The surface that this nanobody covered was mostly a face of β-strands, where tyrosines, phenylalanines and aliphatic side chains lay among serines, asparagines and glutamines. It belonged to a curlin associated repeat-containing protein from Reichenbachiella.

Here is the target sequence: MQILRLVWLSFILLFFLGHSYAQENPQSLTVQELNAESLLLNEINQHGGNNSVYLNQFGSFDYQINQAGLSNSMQASQQGNGNTQMTQRGKDNQIYINTVGANTELQILQNGKDNNISHYSYYGTDNSTEYIQNGDNNNALYMNFGASNHNIGIQQKGNELNVSVISR

And here is the starting nanobody: QVQLQESGGGLVQAGGSLRLSCAASGSISSLLMVGWYRQAPGKQRELVAVIVLGDTIYADSVKGRFTISRDNAKNTVYLQMDSLRPEDTAVYYCNAIKNKKKAIEYWGQGTQVTVSS

The predicted pose of the binder on its target:
């Protein structure tokens, strides 16, 4: 319920302020919530310009989201329950999350430029994944198809690093 | 750039069958993942069946009833849907992931499947 008010204000300001102030430093936040019992504790901070967050939640997730810089993008579609912490610092960083499962723990830090994370996890429980990208042009792909009780850390420190993890 | 086009949707009675096709504008043998998702009204899009690195993965709700396959020569992915139920009613989307420097996800426009009682 509280998150819907925050999201509404962000979109309404852009819509209702359809004059120059709203367009000079636009940021977008979209949250979809289909379960009224899902919003427990959320913190969403956007600082800078042209940053975007899209959260499509079915269930009960706690979000801690921090964006600082320019043109960073977060898109998450999550079903079930869990905790998702995502921090982007820098420019043109991208996070894409698609999860279905119970007790999902996800922590992401991108610090730099042009870093990309694609995280897909389906039908598992009690999974914990941590990403740290420090540098530029790093790419991480994670795909999980039904595995449970996994604790995986992915750290990329440098530039042009590429990792793919596929679990079953 | 991969373009995906679904076909084969329609109206069918419960217990019936449909076969969905997804034609790709490029070689599907080079894709990391290809498959099918569906979205019913008021629900989120959910995985139905995918082929990833030669393995097939099905949602529990469709195991034993649906079969995914592909024809690399025709650049086409198929979803054979048998023993259809009213709860299978949804828009079915073809999906693919190409992984080069980074993962890029492609979606078709969707095809409606309606299963009547």
């Amino acid at each position: 319920m509280q998150i819907l008010r925050l999201v509404w204000l962000s979109f309404i300001l852009l819509f209702f302020l359809g004059h120059s102030y709203a367009q000079e430093n636009p940021q977008s936040l979209t949250v979809q919530e289909l379960n009224a019992e899902s919003l427990l504790l959320n913190e969403i901070n956007q600082h800078g310009g042209n940053n975007s967050v899209y959260l499509n939640q079915f269930g009960s997730f706690d979000y801690q989201i921090n964006q600082a810089g320019l043109s960073n993008s977060m898109q998450a579609s999550q079903q079930g329950n869990g905790n998702t912490q995502m921090t982007q610092r820098g420019k043109d960083n991208q996070i894409y999350i698609n999860t279905v499962g119970a007790n999902t723990e996800l922590q992401i830090l991108q610090n730099g430029k042009d870093n990309n994370i694609s995280h897909y996890s389906y039908y598992g429980t009690d999974n914990s994944t941590e990403y740290i990208q420090n540098g530029d042009n790093n790419n991480a792909l994670y795909m999980n198809f039904g595995a449970s009780n996994h604790n995986i850390g992915i750290q990329q420190k440098g530039n042009e690093l590429n990792v793919s993890v596929i679990s079953r | 750039q991969v373009q995906l086009q679904e076909s084969g949707g329609g109206l069918v009675q419960a217990g019936g069958s449909l076969r969905l096709s997804c034609a790709a504008s490029g070689s599907i043998s080079s894709l990391l993942m290809v498959g099918w998702y569906r979205q019913a009204p008021g629900k989120q899009r959910e995985l139905v069946a995918v082929i990833v690195l030669g393995d097939t993965i099905y949602a529990d709700s469709v195991k034993g009833r649906f079969t995914i396959s592909r024809d690399n020569a025709k650049n086409t992915v198929y979803l054979q849907m048998d023993s259809l139920r009213p709860e299978d009613t949804a828009v079915y989307y073809c999906n693919a992931i190409k992984n080069k420097k980074k993962a890029i996800e492609y979606w078709g426009q969707g095809t409606q499947v309606t299963v009547s009682s």

Every structure and every change in binding that we'll discuss was computed, and none was measured. Residues are numbered sequentially along each chain, without an antibody scheme. Each design was made from the best one so far, which I'll call the baseline.

## Lys102 to Thr

Changing the binder's Lys102 to Thr, in CDR3, made predicted binding weaker. The lysine had rested against the target's Asn116, but the edited nanobody could not be placed reliably. A short, branched side chain may have lacked the reach, though there were no dependable contacts to confirm that. The starting design remained the baseline.

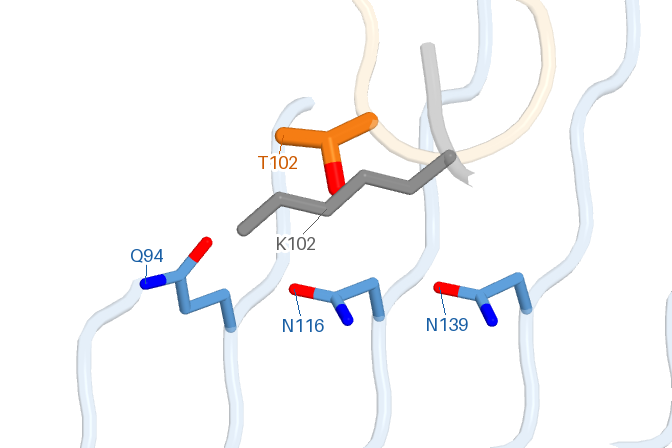
Lys102 to Thr, with the old side chain in gray, the new one in orange, and the target's Gln94, Asn116 and Asn139 in blue. Dashes in these pictures mark polar contacts in a single prediction; the text follows the consensus of the predictions, so the two can differ.

## Gly54 to Asp, Asp55 to Phe, Ile57 to Phe, Lys102 to Tyr

This design combined Gly54 to Asp, Asp55 to Phe and Ile57 to Phe in CDR2 with Lys102 to Tyr in CDR3, and it was predicted to bind more tightly. Position 55 traded a salt bridge with the target's Arg168 for packing against Ile166. Where Ile57 had touched the target's Phe145, Phe57 also reached Tyr123 and Gly146. Tyr102 still met the target's Asn116, and position 54 made no lasting contact before or after. The binder's Met33 lost touch with Phe145.

Covering more nonpolar surface plausibly helped, but this design alone could not tell us which edit mattered. All four went into the new baseline.

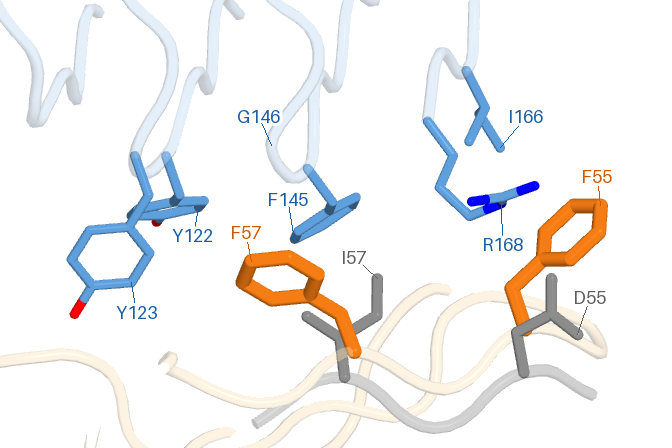
Ile57 to Phe and Asp55 to Phe, near the target's Tyr123, Phe145, Gly146, Ile166 and Arg168.

## Ile97 to Tyr

With Ile97 to Tyr in CDR3, predicted binding was essentially unchanged. Isoleucine had lain against the target's Tyr120 and Met143, whereas tyrosine met Tyr96 and Tyr120, with the nanobody sitting differently. One arrangement seems to have been about as good as the other, and the baseline kept Ile97.

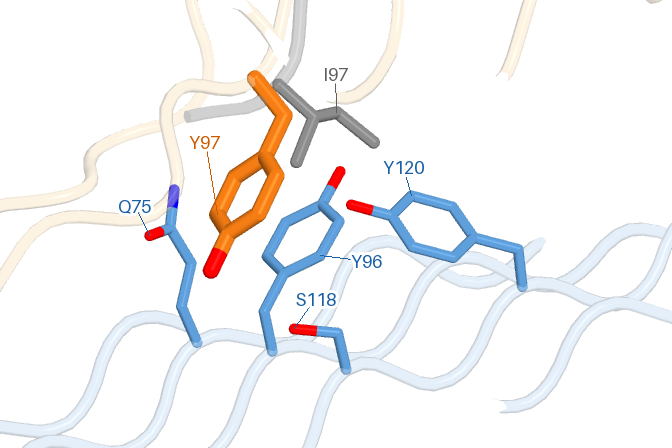
Ile97 to Tyr, with the old binder laid onto the new pose, beside the target's Gln75, Tyr96, Ser118 and Tyr120.

## Val50 to Thr

The design carrying Val50 to Thr in CDR2 was predicted to bind much more weakly. Valine had packed against the target's Phe145, and with threonine no trustworthy complex emerged. The two side chains have nearly the same shape, so the likely trouble was a polar hydroxyl where a methyl had suited the ring. Valine stayed.

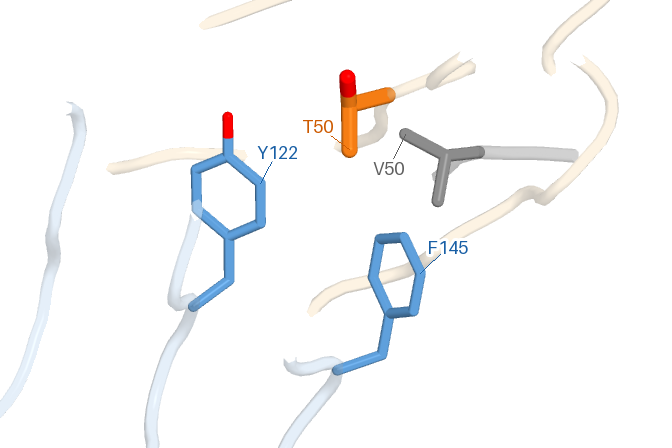
Val50 to Thr, beside the target's Tyr122 and Phe145.

## Phe55 to Glu, Phe57 to Asn, Asn99 to Leu, Tyr102 to His

Phe55 to Glu and Phe57 to Asn in CDR2, together with Asn99 to Leu and Tyr102 to His in CDR3, gave far weaker predicted binding. The phenylalanines had covered the target's Tyr123, Phe145, Gly146 and Ile166. Asn99 had only grazed its Leu141 and Ser164, and Tyr102 had leaned on its Asn116.

The new complex was too uncertain to read. Putting polar groups over a hydrophobic patch was a reasonable suspect, but no single edit could be blamed, and none was kept.

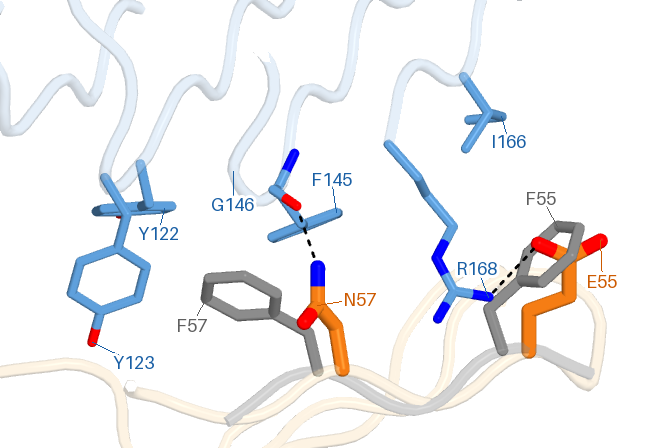
Phe57 to Asn and Phe55 to Glu, near the target's Tyr123, Phe145, Ile166 and Arg168.

## Asn99 to Trp

After Asn99 to Trp in CDR3, predicted binding was much stronger. The asparagine had just brushed the target's Leu141, while tryptophan packed against it. Elsewhere, the binder's Met33 regained the target's Phe145, and the backbone of its Ala103 formed a hydrogen bond to the target's Ser118. The broad indole ring probably filled space over the leucine and helped seat the loop. This became the baseline.

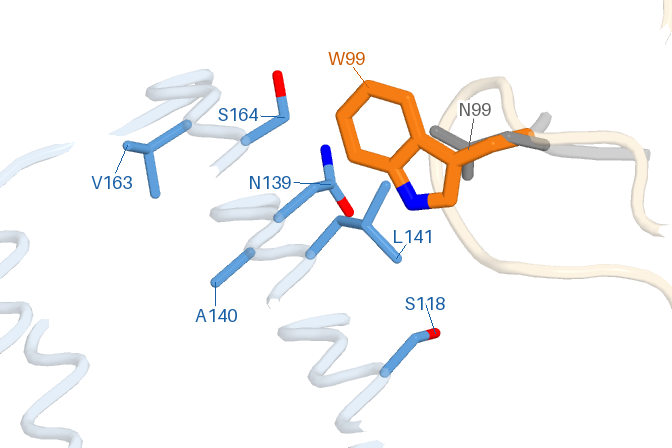
Asn99 to Trp, among the target's Ser118, Asn139, Ala140, Leu141 and Ser164.

## Val50 to Tyr

Val50 to Tyr in CDR2 weakened predicted binding sharply. Like valine, tyrosine touched the target's Phe145. The binder's Phe57, however, lost the target's Gly146, while Trp99 picked up Asn139. Those small changes hardly explained the loss, although crowding was possible. Taken with the threonine result, this suggested a site for something both small and nonpolar, and Val50 was retained.

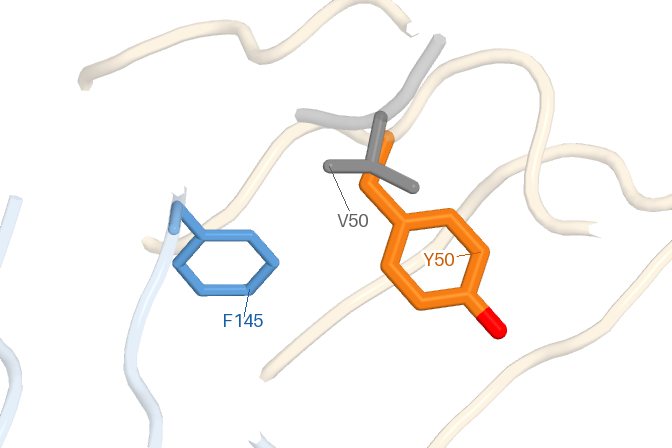
Val50 to Tyr, beside the target's Phe145.

## Glu105 to Gln

With Glu105 to Gln in CDR3, the nanobody was predicted to bind more weakly. Glutamate had hydrogen-bonded to the target's Tyr96 and Tyr120 and also packed against Tyr96. Glutamine preserved only the hydrogen bond to Tyr96. A carboxylate accepts hydrogen bonds at both oxygens, which probably suited these tyrosine hydroxyls better than a neutral amide did. The edit was dropped.

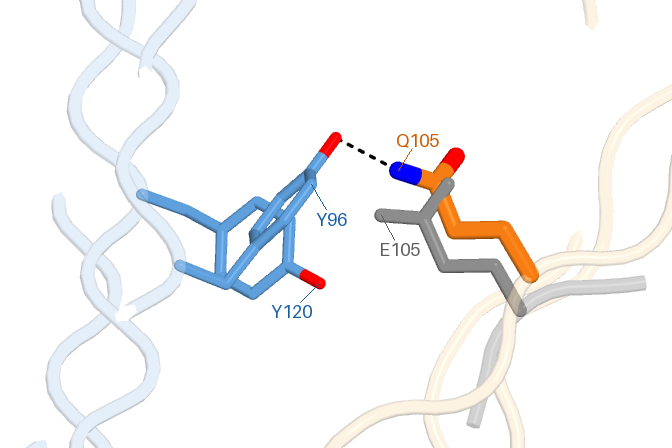
Glu105 to Gln, with the target's Tyr96 and Tyr120.

## Phe55 to Asp

Returning Phe55 to Asp in CDR2 made predicted binding far weaker. In this baseline, the ring lay across the target's Phe145, Ile166 and Arg168. Aspartate restored the salt bridge and still touched Arg168, but left the hydrophobic residues behind. The binder's Ala59 also came away from the target's Tyr123. Pairing charges was apparently worth less here than burying nonpolar surface, and Phe55 stayed.

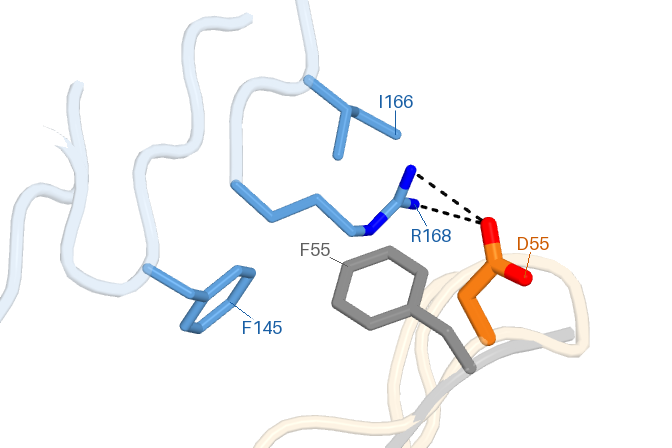
Phe55 to Asp, near the target's Phe145, Ile166 and Arg168.

## Phe55 to Ile

At the same position, Phe55 to Ile brought a large drop in predicted binding. Of the ring's partners, isoleucine kept only Arg168. The binder's Val52 and Trp99 gained contact with the target's Met143 and Asn139, respectively, while its Met33 and Ala59 lost Phe145 and Tyr123. Being hydrophobic did not seem to be enough without the reach of a flat ring. The baseline was unchanged.

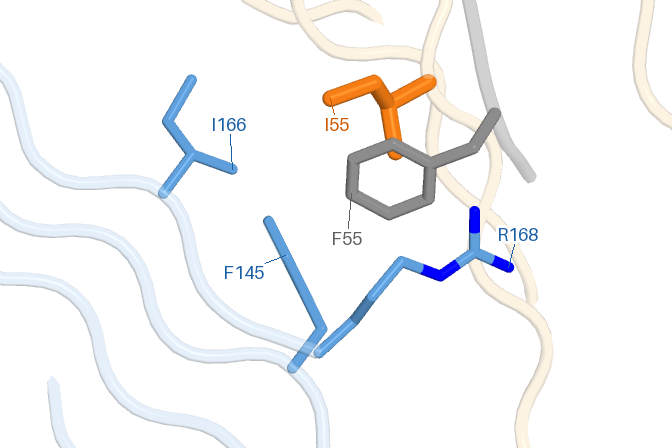
Phe55 to Ile, with the target's Phe145, Ile166 and Arg168.

## Tyr102 to Leu

The design with Tyr102 to Leu in CDR3 was predicted to bind more tightly. Leucine kept tyrosine's contact with the target's Asn116 and added Gln94. The binder's Trp99 also reached the target's Asn139, although Ala59 lost Tyr123. Leucine cannot hydrogen-bond through its side chain, so any advantage among these amides probably came from fit. The edit was carried into the baseline.

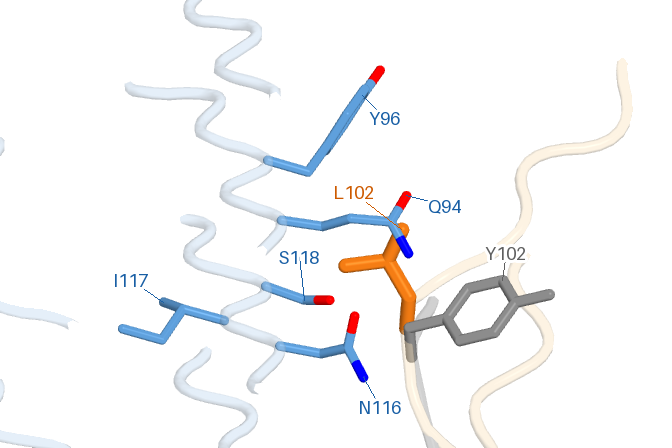
Tyr102 to Leu, beside the target's Gln94, Tyr96, Asn116 and Ser118.

## Phe55 to Tyr

After Phe55 to Tyr in CDR2, predicted binding was much weaker. Tyrosine held on to the target's Arg168 but lost Phe145 and Ile166, while the binder's Met33 gained the target's Met143. The added hydroxyl may have needed room or water, drawing the ring off the hydrophobic patch. Phenylalanine was kept.

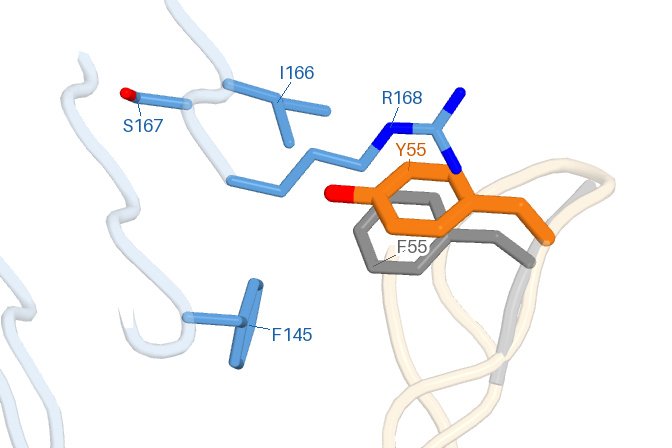
Phe55 to Tyr, near the target's Phe145, Ile166, Ser167 and Arg168.

## Ala103 to Pro

Ala103 to Pro in CDR3 greatly weakened predicted binding. Alanine had touched the target's Tyr120 and made a backbone hydrogen bond to Ser118. Proline packed against Tyr96 and Tyr120, but that bond disappeared. The binder's Trp99 now bonded to Ser118 and left Ser164, while its Val52 and Glu105 lost their packing against Ile166 and Tyr120, respectively. Proline has no backbone NH and restricts the shape of a loop, and either could have been responsible. Alanine stayed.

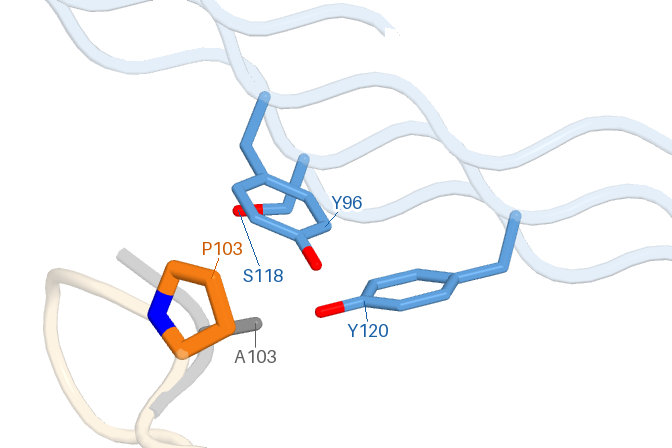
Ala103 to Pro, with the target's Tyr96, Ser118 and Tyr120.

## Lys101 to Glu

Reversing a CDR3 charge, Lys101 to Glu, gave a design predicted to bind far more weakly. Lysine had hydrogen-bonded to the target's Asn137 and lain along Asn139, whereas glutamate found no stable partner. The nanobody shifted, separating its Leu32 and Leu102 from the target's Leu141 and Gln94 and breaking the bond from Ala103 to Ser118. The lysine seems to have helped hold the loop in register, and it remained in the baseline.

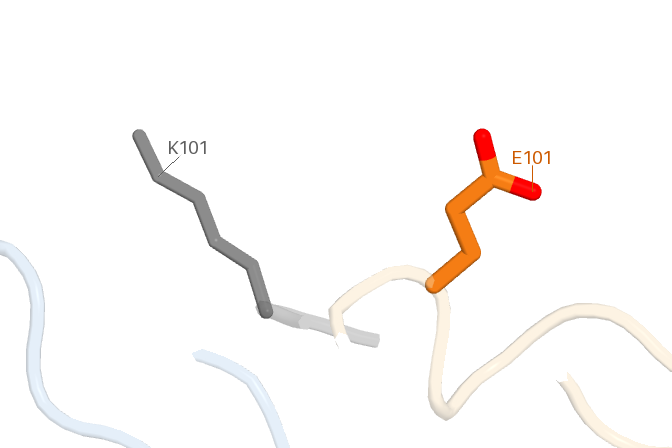
Lys101 to Glu, with the old binder laid onto the new pose and no target residue close enough to draw.

## Val52 to Pro, Phe55 to Asp, Trp99 to Tyr, Leu102 to Tyr

When Val52 to Pro and Phe55 to Asp in CDR2 were combined with Trp99 to Tyr and Leu102 to Tyr in CDR3, predicted binding was weaker. Pro52 kept the target's Phe145 but lost Ile166, and Asp55 replaced the ring's packing with a salt bridge to Arg168. Tyr99 touched only the target's Leu141, where tryptophan had also covered Asn139, Ala140 and Ser164. Tyr102 kept leucine's partners.

Meanwhile, the binder's Met33 and Ala59 gained the target's Met143 and Tyr123. Reduced packing at the edited sites could explain the result, but the edits' effects could not be separated. None went forward.

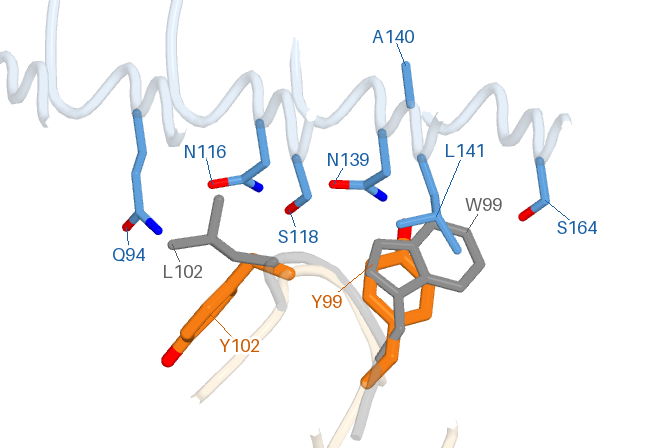
Trp99 to Tyr and Leu102 to Tyr, among the target's Gln94, Asn116, Asn139, Leu141 and Ser164.

## Phe57 to His

With Phe57 to His in CDR2, predicted binding was far weaker. Histidine still met the target's Phe145 but no longer reached Tyr123 or Gly146, and the binder's Val52 lost the target's Ile166. A smaller, more polar ring probably covered this patch less well, and Phe57 stayed.

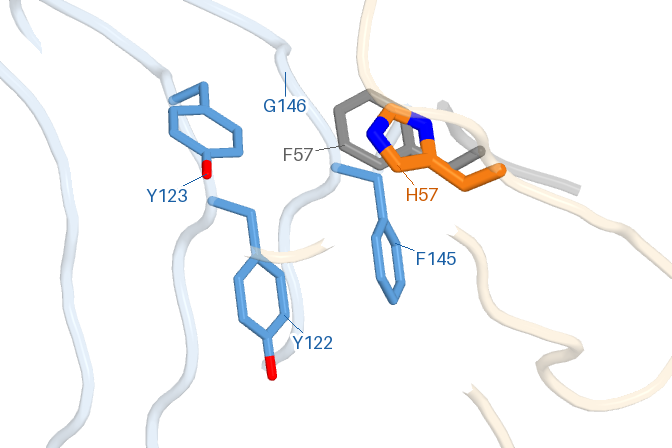
Phe57 to His, near the target's Tyr122, Tyr123, Phe145 and Gly146.

## What this surface favored

The best design overall was the baseline established by Tyr102 to Leu, and it was predicted to bind much more tightly than the start. Its net edits were Gly54 to Asp, Asp55 to Phe, Ile57 to Phe, Asn99 to Trp and Lys102 to Leu.

Here is its sequence: QVQLQESGGGLVQAGGSLRLSCAASGSISSLLMVGWYRQAPGKQRELVAVIVLDFTFYADSVKGRFTISRDNAKNTVYLQMDSLRPEDTAVYYCNAIKWKKLAIEYWGQGTQVTVSS

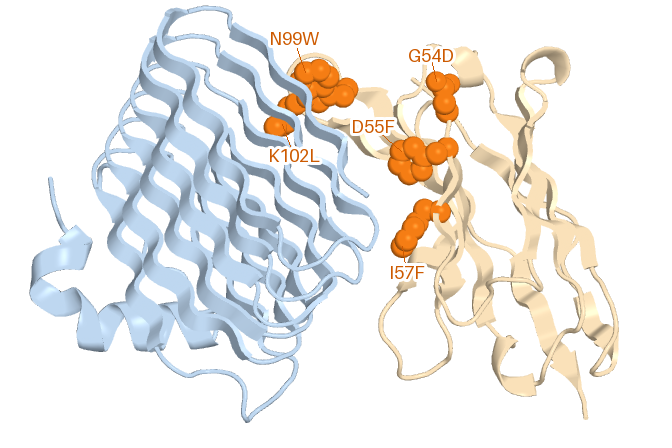
The whole final complex, with the target in pale blue, the binder in pale orange, and side chains that differ from the start as orange spheres.

So what should you take away? In CDR2, the predictions favored closely fitted, nonpolar cover for the target's Tyr123, Phe145 and Ile166, with a small valine at binder position 50 and phenylalanines at 55 and 57. Asp54 came along without any evident role.

In CDR3, they favored a large aromatic, Trp99, over the target's Leu141, and Leu102 against its Gln94 and Asn116. They also favored keeping the polar links from the binder's Lys101 to the target's Asn137, from the Ala103 backbone to Ser118, and from Glu105 to Tyr96 and Tyr120. Position 97 tolerated either isoleucine or tyrosine. The binder's Leu32 and Met33 in CDR1, and Tyr37, Gln44 and Leu47 in the framework, also touched the target but were never varied.

The predictions argued against polarity or bulk at 50, histidine at 57, a negative charge at 101, threonine at 102, proline at 103 and a neutral amide at 105. At 55, they preferred phenylalanine to a salt-bridging aspartate, to isoleucine and even to tyrosine.